# Substitutions in a minibinder against a DUF6950 domain-containing protein

An arginine projecting from a helix of the target, a DUF6950 domain-containing protein, marks the site examined here. In the starting complex, acidic side chains of a 92-residue minibinder gather around it. More basic residues lie along the same target helix, and the preceding loop completes the site.

Target sequence: MRHRDWTTRLNDVIKAAQGRPFSWGEFDCCLFAADCSNAVCGVDPAEQYRGSYKTEAGAKRALKRRHGSLEAAWDACFARVAVPFIQRGDVVMYEAPAGRSMAVFWAGDYWATTDDGVARVVCEPLSAWRVE

Starting binder sequence: QNFTEKELDPLFEDVDAKYPNASPEIEKLIDELFNHLDLTFLYGDPGKSRAEGLAEVEAKLDEGIAEAPNAEHRAALEGMRESHRKFAAKFQ

Predicted structure:
Amino acid sequence: MRHRDWTTRLNDVIKAAQGRPFSWGEFDCCLFAADCSNAVCGVDPAEQYRGSYKTEAGAKRALKRRHGSLEAAWDACFARVAVPFIQRGDVVMYEAPAGRSMAVFWAGDYWATTDDGVARVVCEPLSAWRVE
Amino acid sequence: QNFTEKELDPLFEDVDAKYPNASPEIEKLIDELFNHLDLTFLYGDPGKSRAEGLAEVEAKLDEGIAEAPNAEHRAALEGMRESHRKFAAKFQ
């Protein structure tokens, strides 16, 4: 169930994230998406992952070892939603140049970590989850 | 000289196979080992020999075993050292 003020909370998270440097295990594409989910509804899909890895290779191993895949980690917390029914506050998986990545739908745009910080991205969602 | 991810996979897989239902405390030990392996073998000083890296990881494991707070931690670290030694034997 979403917080009564989830729109304010999500907006604040996205604004604060725009100033955060990328760091595997502390702030990366999956952790940003989990921060957004936590702001919307208080559920953190990344709870057991935070601080457990320090490298890209470590992130991949942690996912494989714990849930098997990034999709499975999000499936453990939320129901899938079909792409036409994505709403504000929902999270999507998409194919980024560096591999599979996560974004949040907010204010008409998808937001994700990029080389220049958190920013709007153009993506075609492969999978989506109802964050609630 | 760093190892590749493909070369290291058997070591990580051997450790994972030993601890399929690890407690949170043992999971933390595994995380610490895996981070150290990444930083030593994958993202480490390319001028350091593989033998030096292997010896450093074994020394770290020996230190952890000596300082283990209980028998469960000690047994887990000894199992990880066994996995490391098996891996190291391939690169003598």
């Amino acid at each position: 169930m979403r917080h009564r003020d989830w729109t304010t909370r999500l907006n604040d998270v996205i604004k604060a994230a725009q100033g955060r440097p990328f760091s595997w295990g502390e702030f990366d594409c999956c952790l940003f998406a989990a921060d957004c989910s936590n702001a919307v509804c208080g559920v953190d899909p990344a709870e057991q992952y935070r601080g457990s890895y320090k490298t890209e290779a470590g992130a991949k191993r942690a996912l494989k070892r714990r849930h098997g895949s990034l999709e499975a980690a999000w499936d453990a917390c939320f129901a899938r939603v079909a792409v036409p029914f994505i709403q504000r506050g929902d999270v999507v998986m998409y194919e980024a140049p560096a591999g599979r990545s996560m974004a949040v739908f907010w204010a008409g745009d998808y937001w994700a970590t990029t080389d220049d910080g958190v920013a709007r991205v153009v993506c075609e969602p492969l999978s989506a989850w109802r964050v609630e | 000289q760093n190892f590749t991810e493909k070369e290291l996979d058997p070591l990580f897989e051997d450790v994972d196979a030993k601890y399929p239902n690890a407690s949170p405390e043992i999971e933390k030990l595994i995380d610490e080992l895996f981070n150290h392996l990444d930083l030593t073998f994958l993202y480490g000083d390319p001028g350091k020999s593989r033998a030096e890296g292997l010896a450093e990881v074994e020394a770290k494991l020996d230190e952890g075993i000596a300082e283990a707070p209980n028998a469960e931690h000690r047994a887990a670290l000894e199992g990880m050292r066994e996995s490391h030694r098996k891996f190291a034997a391939k690169f003598q």

That arginine, target R65, initially forms salt bridges with binder D16 on helix 1 and with E27 and D31 on helix 2. Target R61 lies against binder F12 and F34 and pairs with binder D38, while binder N35 and Y43 meet the target loop from S52 to T55.

All structures are computed, so every effect on binding is a prediction rather than a measurement. Each candidate carries substitutions in the binder and is compared with its parent, the best design up to that point.

## 1. E13D+D31K

The E13D+D31K candidate is predicted to bind more weakly than its parent, the starting design. Binder K31 still rests against target S52 but lacks the salt bridges that D31 makes with R65 and R66. On helix 1, the shorter D13 gives up a marginal contact with target K64. A positive charge beside these arginines is the likelier cause, although neither substitution is tested alone.

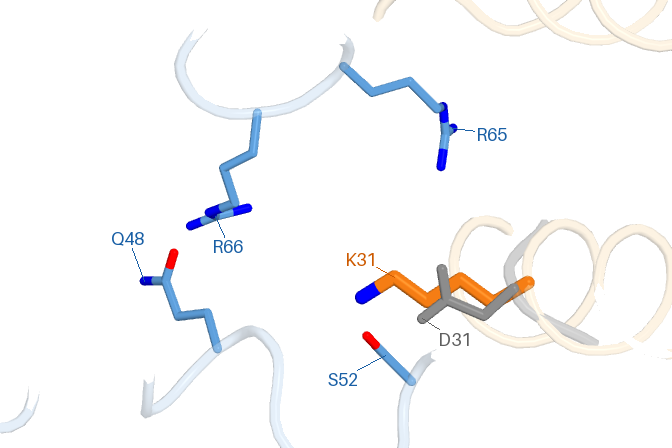
D31K near target S52, R65 and R66, with the old side chain in gray, the new one in orange and target residues in blue. These views use one predicted model apiece and draw its polar contacts as dashes; the text counts only contacts that most of the models share.

## 2. F12Q+I30E

For binding to the target, F12Q+I30E is predicted to be very harmful. In the parent, binder F12 lies against target R61 and binder I30 against target R65. The candidate yields no reliable complex, so its contacts are unknown. Both substitutions put polar groups in place of hydrophobic ones, which may deprive the long arginine side chains of a supporting surface.

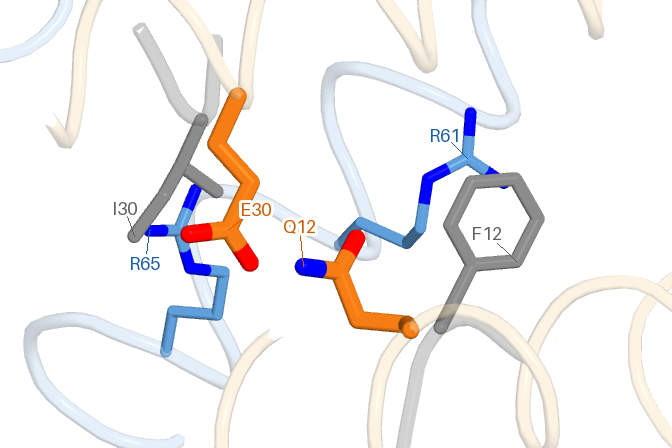
F12Q+I30E with target R61 and R65.

## 3. F34Y+G64K

According to the model, F34Y+G64K probably enhances recognition of the target, and this candidate becomes the parent. On helix 2, Y34 adds a hydroxyl while keeping the ring contact with target R61. Binder position 64, on helix 3, has no persistent target contact as either residue. The contacts do not explain the gain, though replacing a flexible glycine could stabilize the helix.

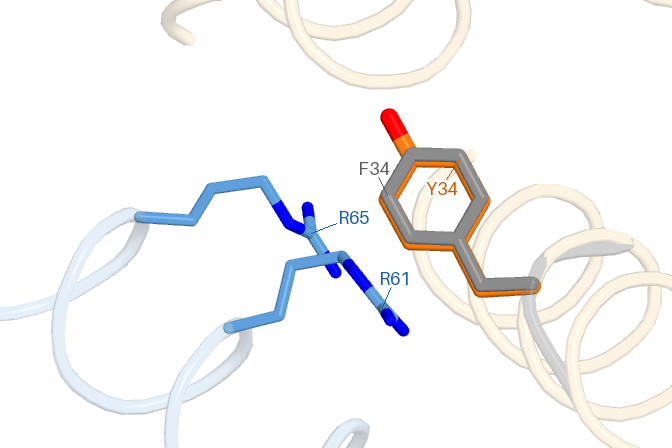
F34Y beside target R61 and R65.

## 4. D16Y+Y34W

Carrying D16Y+Y34W, the binder is severely impaired in predicted binding relative to the parent. D16Y removes the carboxylate that pairs with target R65, and Y34W enlarges the ring next to target R61. No dependable binding arrangement emerges. Tryptophan may be too bulky here, but this candidate cannot separate that effect from the change at position 16.

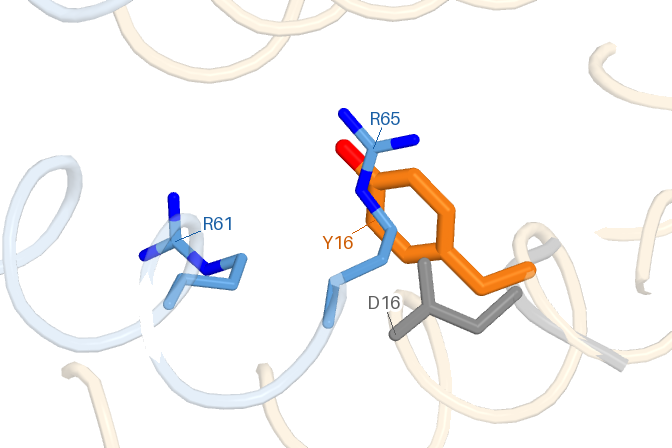
D16Y near target R61 and R65, with the candidate superimposed on the parent's pose.

## 5. E13S+D16P

E13S+D16P is expected to give much weaker binding than the parent shows. Helix 1 loses the salt bridges from E13 to target K64 and from D16 to target R65, although P16 still touches R65. Binder D9 gains a salt bridge with target R61, but binder F12 leaves that arginine and binder Y43 leaves target A57. Proline lacks the backbone amide hydrogen that a helix uses, so distortion may account for these wider shifts.

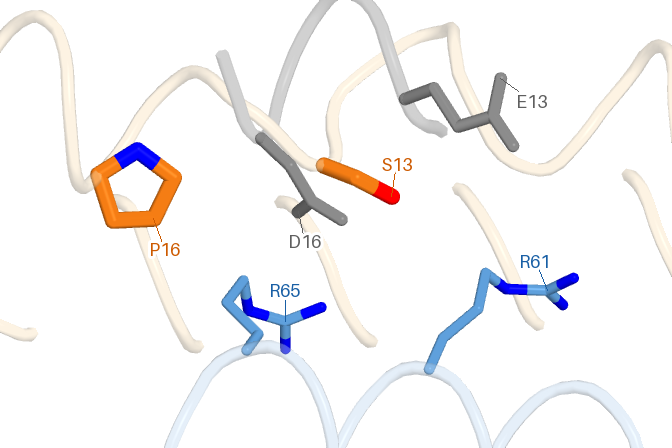
E13S+D16P near target R61 and R65, with the parent superimposed on the candidate's pose.

## 6. F12Y+D38N+L39N

F12Y+D38N+L39N is highly detrimental to modelled binding. The parent's D38, on helix 2, hydrogen-bonds to target T55 and pairs with R61, the arginine that binder F12 also contacts. Binder L39 only grazes T55. The candidate cannot be placed on the target with confidence. Neutralizing D38 is a plausible cause, but either accompanying substitution could contribute.

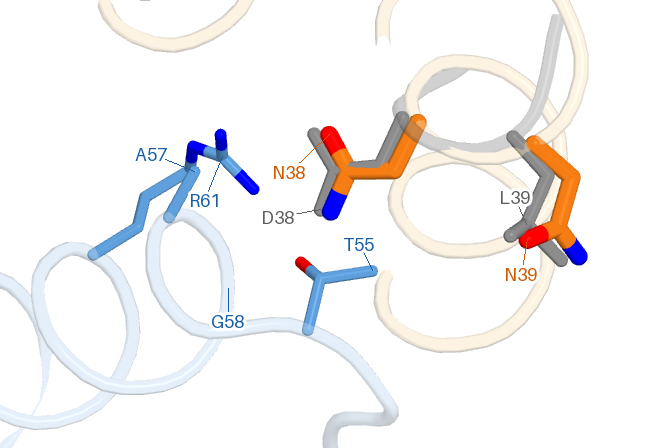
D38N+L39N overlaid on the parent's pose, with target T55, A57, G58 and R61.

## 7. F12Y+I30F+Y43H

In the model, F12Y+I30F+Y43H probably impairs recognition by a wide margin. The parent's loop residue Y43 lies over target T55 and A57 and hydrogen-bonds to the A57 backbone, whereas H43 scarcely reaches T55. Binder F30 loses the faint contact of I30 with target R65, and binder Y12 stays against target R61. The smaller ring at position 43 brings the clearest loss of contact and may explain much of the decline.

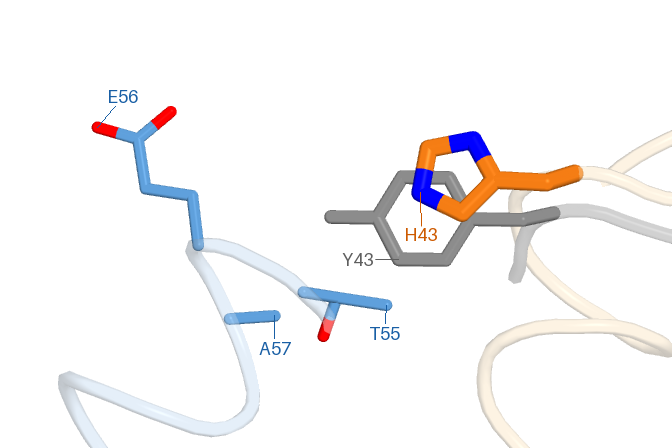
Y43H beside target T55, E56 and A57.

## 8. D14E+P69K

With D14E+P69K, the binder improves on the parent in predicted binding, and both substitutions are carried forward. Neither position 14, on helix 1, nor position 69, in a loop, engages the target steadily before or after, so the contacts offer no explanation. Glutamate generally suits a helix better than aspartate does, which could help indirectly.

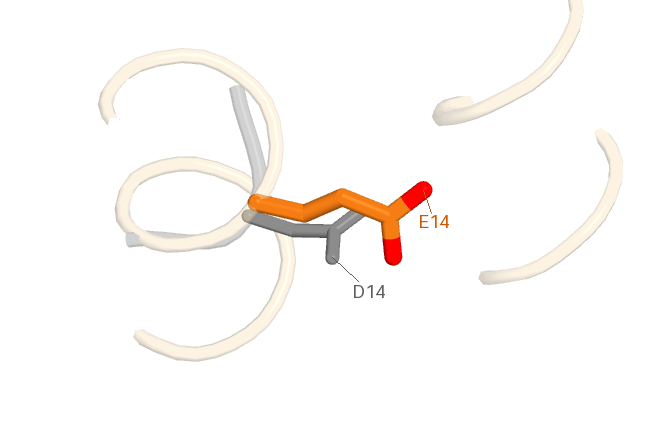
D14E, with no target residue near enough to be drawn.

## 9. Y34F+L39F

The Y34F+L39F candidate is predicted to show weaker binding than its new parent. On helix 2, F39 packs against target K54 and T55, which L39 only brushes, but F34 retains little of the contact that Y34 makes with target R61. A backbone hydrogen bond between binder Y19 and target R65, present in the parent, also disappears. The added packing at the target loop apparently fails to offset the losses at the arginines.

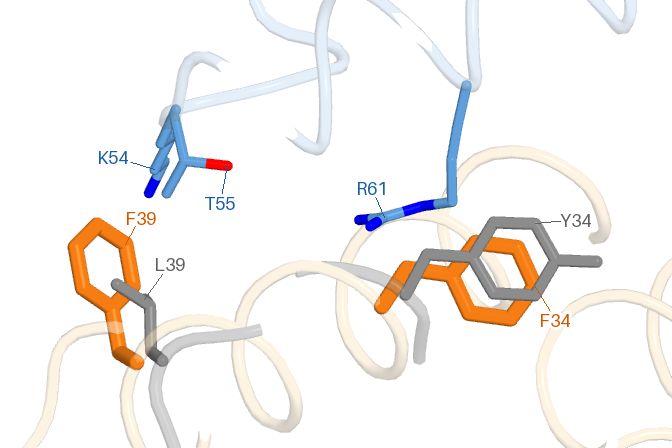
Y34F+L39F with target K54, T55 and R61.

## 10. D16Y+Y34F+H36F

For predicted binding, D16Y+Y34F+H36F is beneficial, and the candidate becomes the parent. Binder position 16 exchanges its salt bridge with target R65 for packing and a backbone hydrogen bond with the same residue. Binder F34 makes only light contact with target R61, and position 36, on helix 2, has no steady target contact either way. Binder N35 gains a hydrogen bond to the backbone of target K54, and binder D38 settles against target T55.

An aromatic ring can suit an arginine by lying along its flat, charged end, but no substitution is isolated here. D16Y and Y34F each appear in an earlier, unfavorable candidate, which shows that a poor combination does not rule out its members.

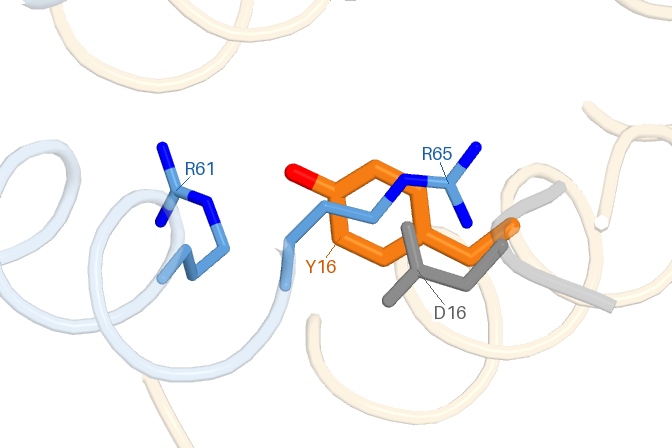
D16Y beside target R61 and R65.

## 11. Y16R+Y19E+Y43R

The model indicates that Y16R+Y19E+Y43R probably impairs recognition severely. In the parent, Y16 and loop residue Y19 engage target R65, while Y43 covers target T55 and A57. No credible complex is obtained once they are replaced. Losing the rings and bringing arginines toward an already basic surface could both be responsible.

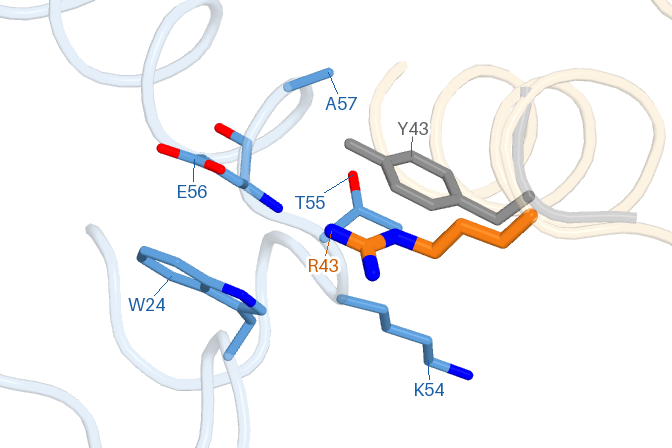
Y43R overlaid on the parent's pose, near target W24, K54, T55, E56 and A57.

## 12. Y16F+P20S+A22H

Bearing Y16F+P20S+A22H, the binder falls far below the parent in computed binding. F16 still lies against target R65 but lacks the backbone hydrogen bond seen with Y16, and binder loop positions 20 and 22 lose their glancing contacts with that arginine. R65 also loses its bonds to binder Y19 and E27, though it regains a salt bridge with D31. The missing hydroxyl, a reshaped loop or both may disturb this arrangement.

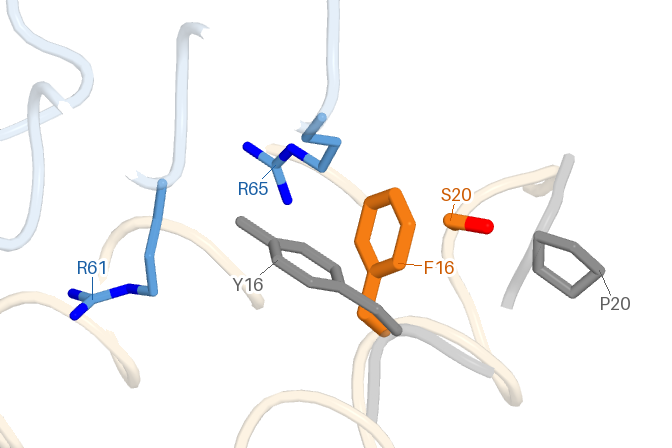
Y16F+P20S with target R61 and R65.

## 13. F34Y+N35Y

The F34Y+N35Y candidate is expected to bind far more weakly than the parent. Binder N35 hydrogen-bonds to the target backbone at S52 and K54 and fits against Y53 and K54, a role suited to a compact amide. The candidate's placement is too uncertain to give contacts. Because earlier parents accommodate Y34, the bulky tyrosine at position 35 is the more likely cause.

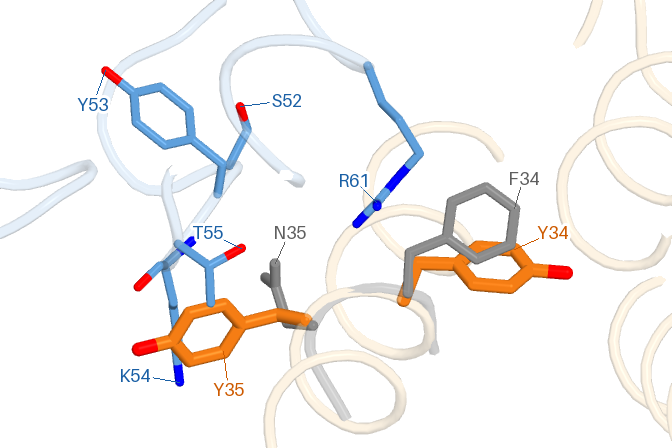
F34Y+N35Y superimposed on the parent's pose, with target S52 through T55 and R61.

## 14. Y19H+Y43F

Y19H+Y43F is predicted to do substantial harm to binding. The parent's Y19 forms a backbone hydrogen bond with target R65, and its Y43 bonds to the backbone of target A57. Phenylalanine keeps the ring but lacks the hydroxyl that presumably makes the latter bond. Without a trustworthy complex, the loss cannot be assigned to either loop position.

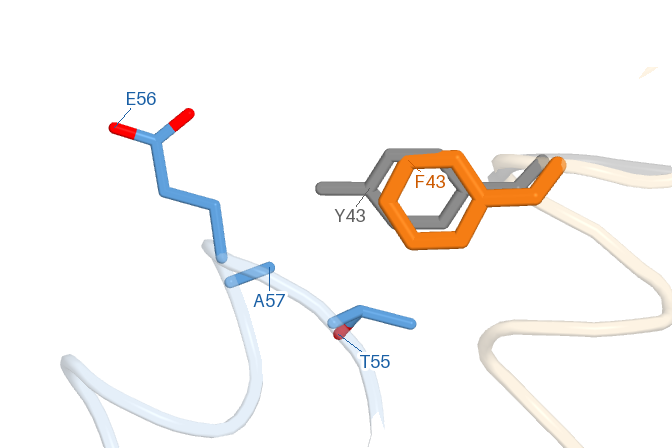
Y43F overlaid on the parent's pose, beside target T55, E56 and A57.

## 15. F12L+E27Q+F34I

As modelled, F12L+E27Q+F34I probably weakens recognition greatly. Aliphatic side chains replace binder F12, which rests on target R61, and F34, which only skims it. E27Q removes the charge that pairs with target R65. The binder finds no well-defined position, possibly because support for both arginines is reduced at once.

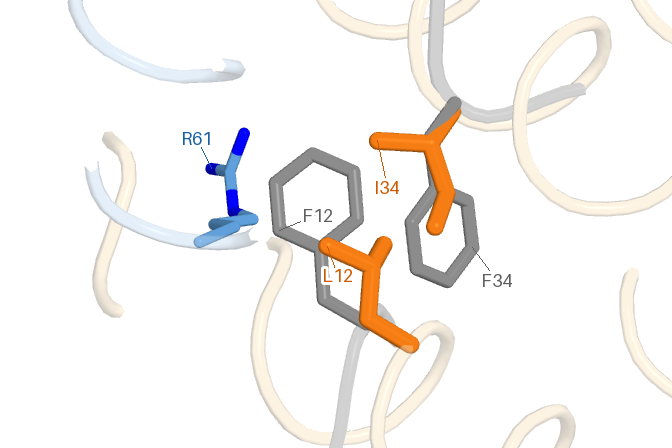
F12L+F34I around target R61.

## 16. K6E+Y16D+H73F

With K6E+Y16D+H73F, predicted binding is strongly impaired relative to the parent. Binder D16 and D31 recover their salt bridges with target R65, and binder F34 packs more fully against target R61. However, the backbone hydrogen bonds linking binder positions 16 and 19 to R65 are lost. This is consistent with a preference for Y16 in this background, although K6E on helix 1 and H73F on helix 4, neither in steady contact with the target, could act through the fold.

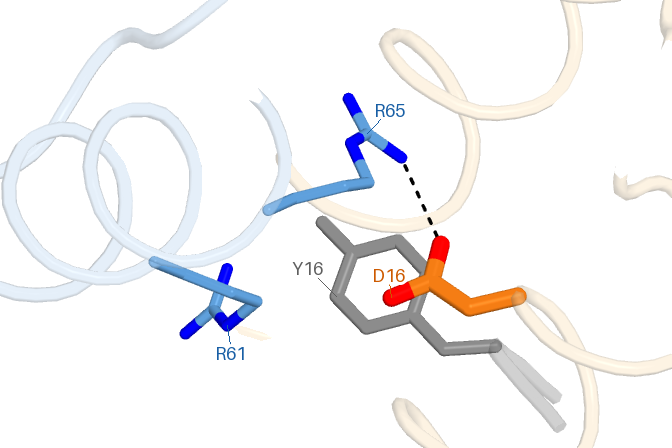
Y16D beside target R61 and R65.

## 17. E5Q+E27Q+F34L

The E5Q+E27Q+F34L candidate is expected to bind much less well than the parent. On helix 1, Q5 keeps only a trace of the packing between E5 and target A57. Binder Q27 loses the salt bridge to target R65 and merely brushes R66, and binder Y16 loses its backbone hydrogen bond with R65. Binder L34, like F34, hardly contacts target R61. Both candidates containing E27Q fare badly, which suggests that the charge matters, though neither isolates it.

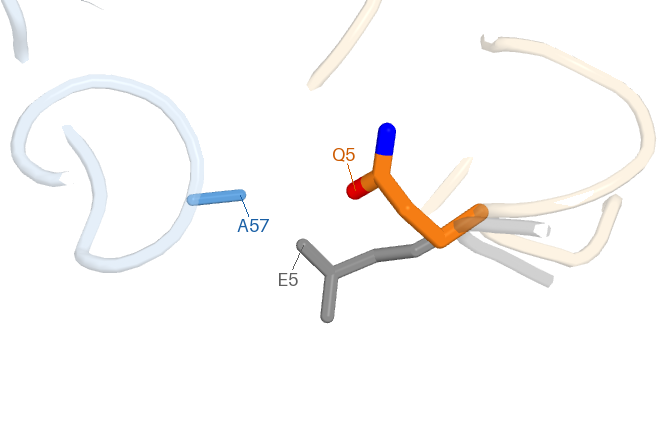
E5Q next to target A57.

## Final design and target preferences

The best design overall is candidate 10, whose predicted binding is far better than that of the starting design and whose interface is modelled with confidence. It carries D14E+D16Y+H36F+G64K+P69K, with position 34 back at its original phenylalanine.

Final binder sequence: QNFTEKELDPLFEEVYAKYPNASPEIEKLIDELFNFLDLTFLYGDPGKSRAEGLAEVEAKLDEKIAEAKNAEHRAALEGMRESHRKFAAKFQ

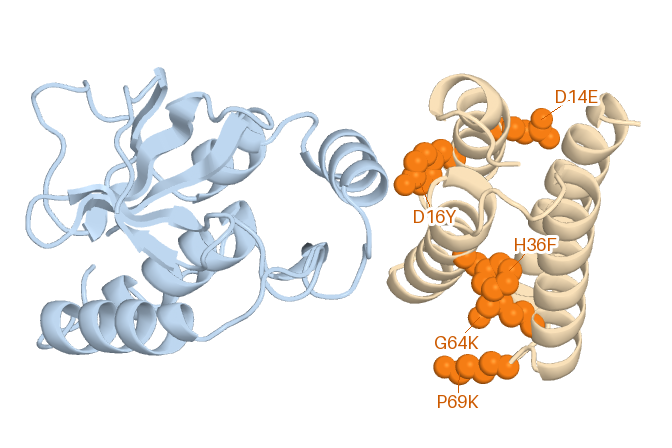
The final complex, with the target in pale blue, the binder in pale orange and side chains that differ from the start as orange spheres.

The predictions favor a binder that meets the target's arginines with both aromatic rings and carboxylates, although each preference is inferred from combined substitutions. Target R65 is best served by tyrosines at binder positions 16 and 19 and glutamate at 27, and target R66 by aspartate at 31. Target R61 calls for a ring at binder position 12 and aspartate at 38, with either phenylalanine or tyrosine accommodated at 34. Around the target loop, the favored binder residues are a compact asparagine at 35 and a tyrosine at 43, both hydrogen-bonded to the target backbone, with E5 adding contact at target A57.

The predictions argue against positive charges facing this basic site, proline within helix 1, tryptophan at 34 and a large ring at 35. They also disfavor combinations that strip the interface tyrosines of their hydroxyls or neutralize binder E27 or D38.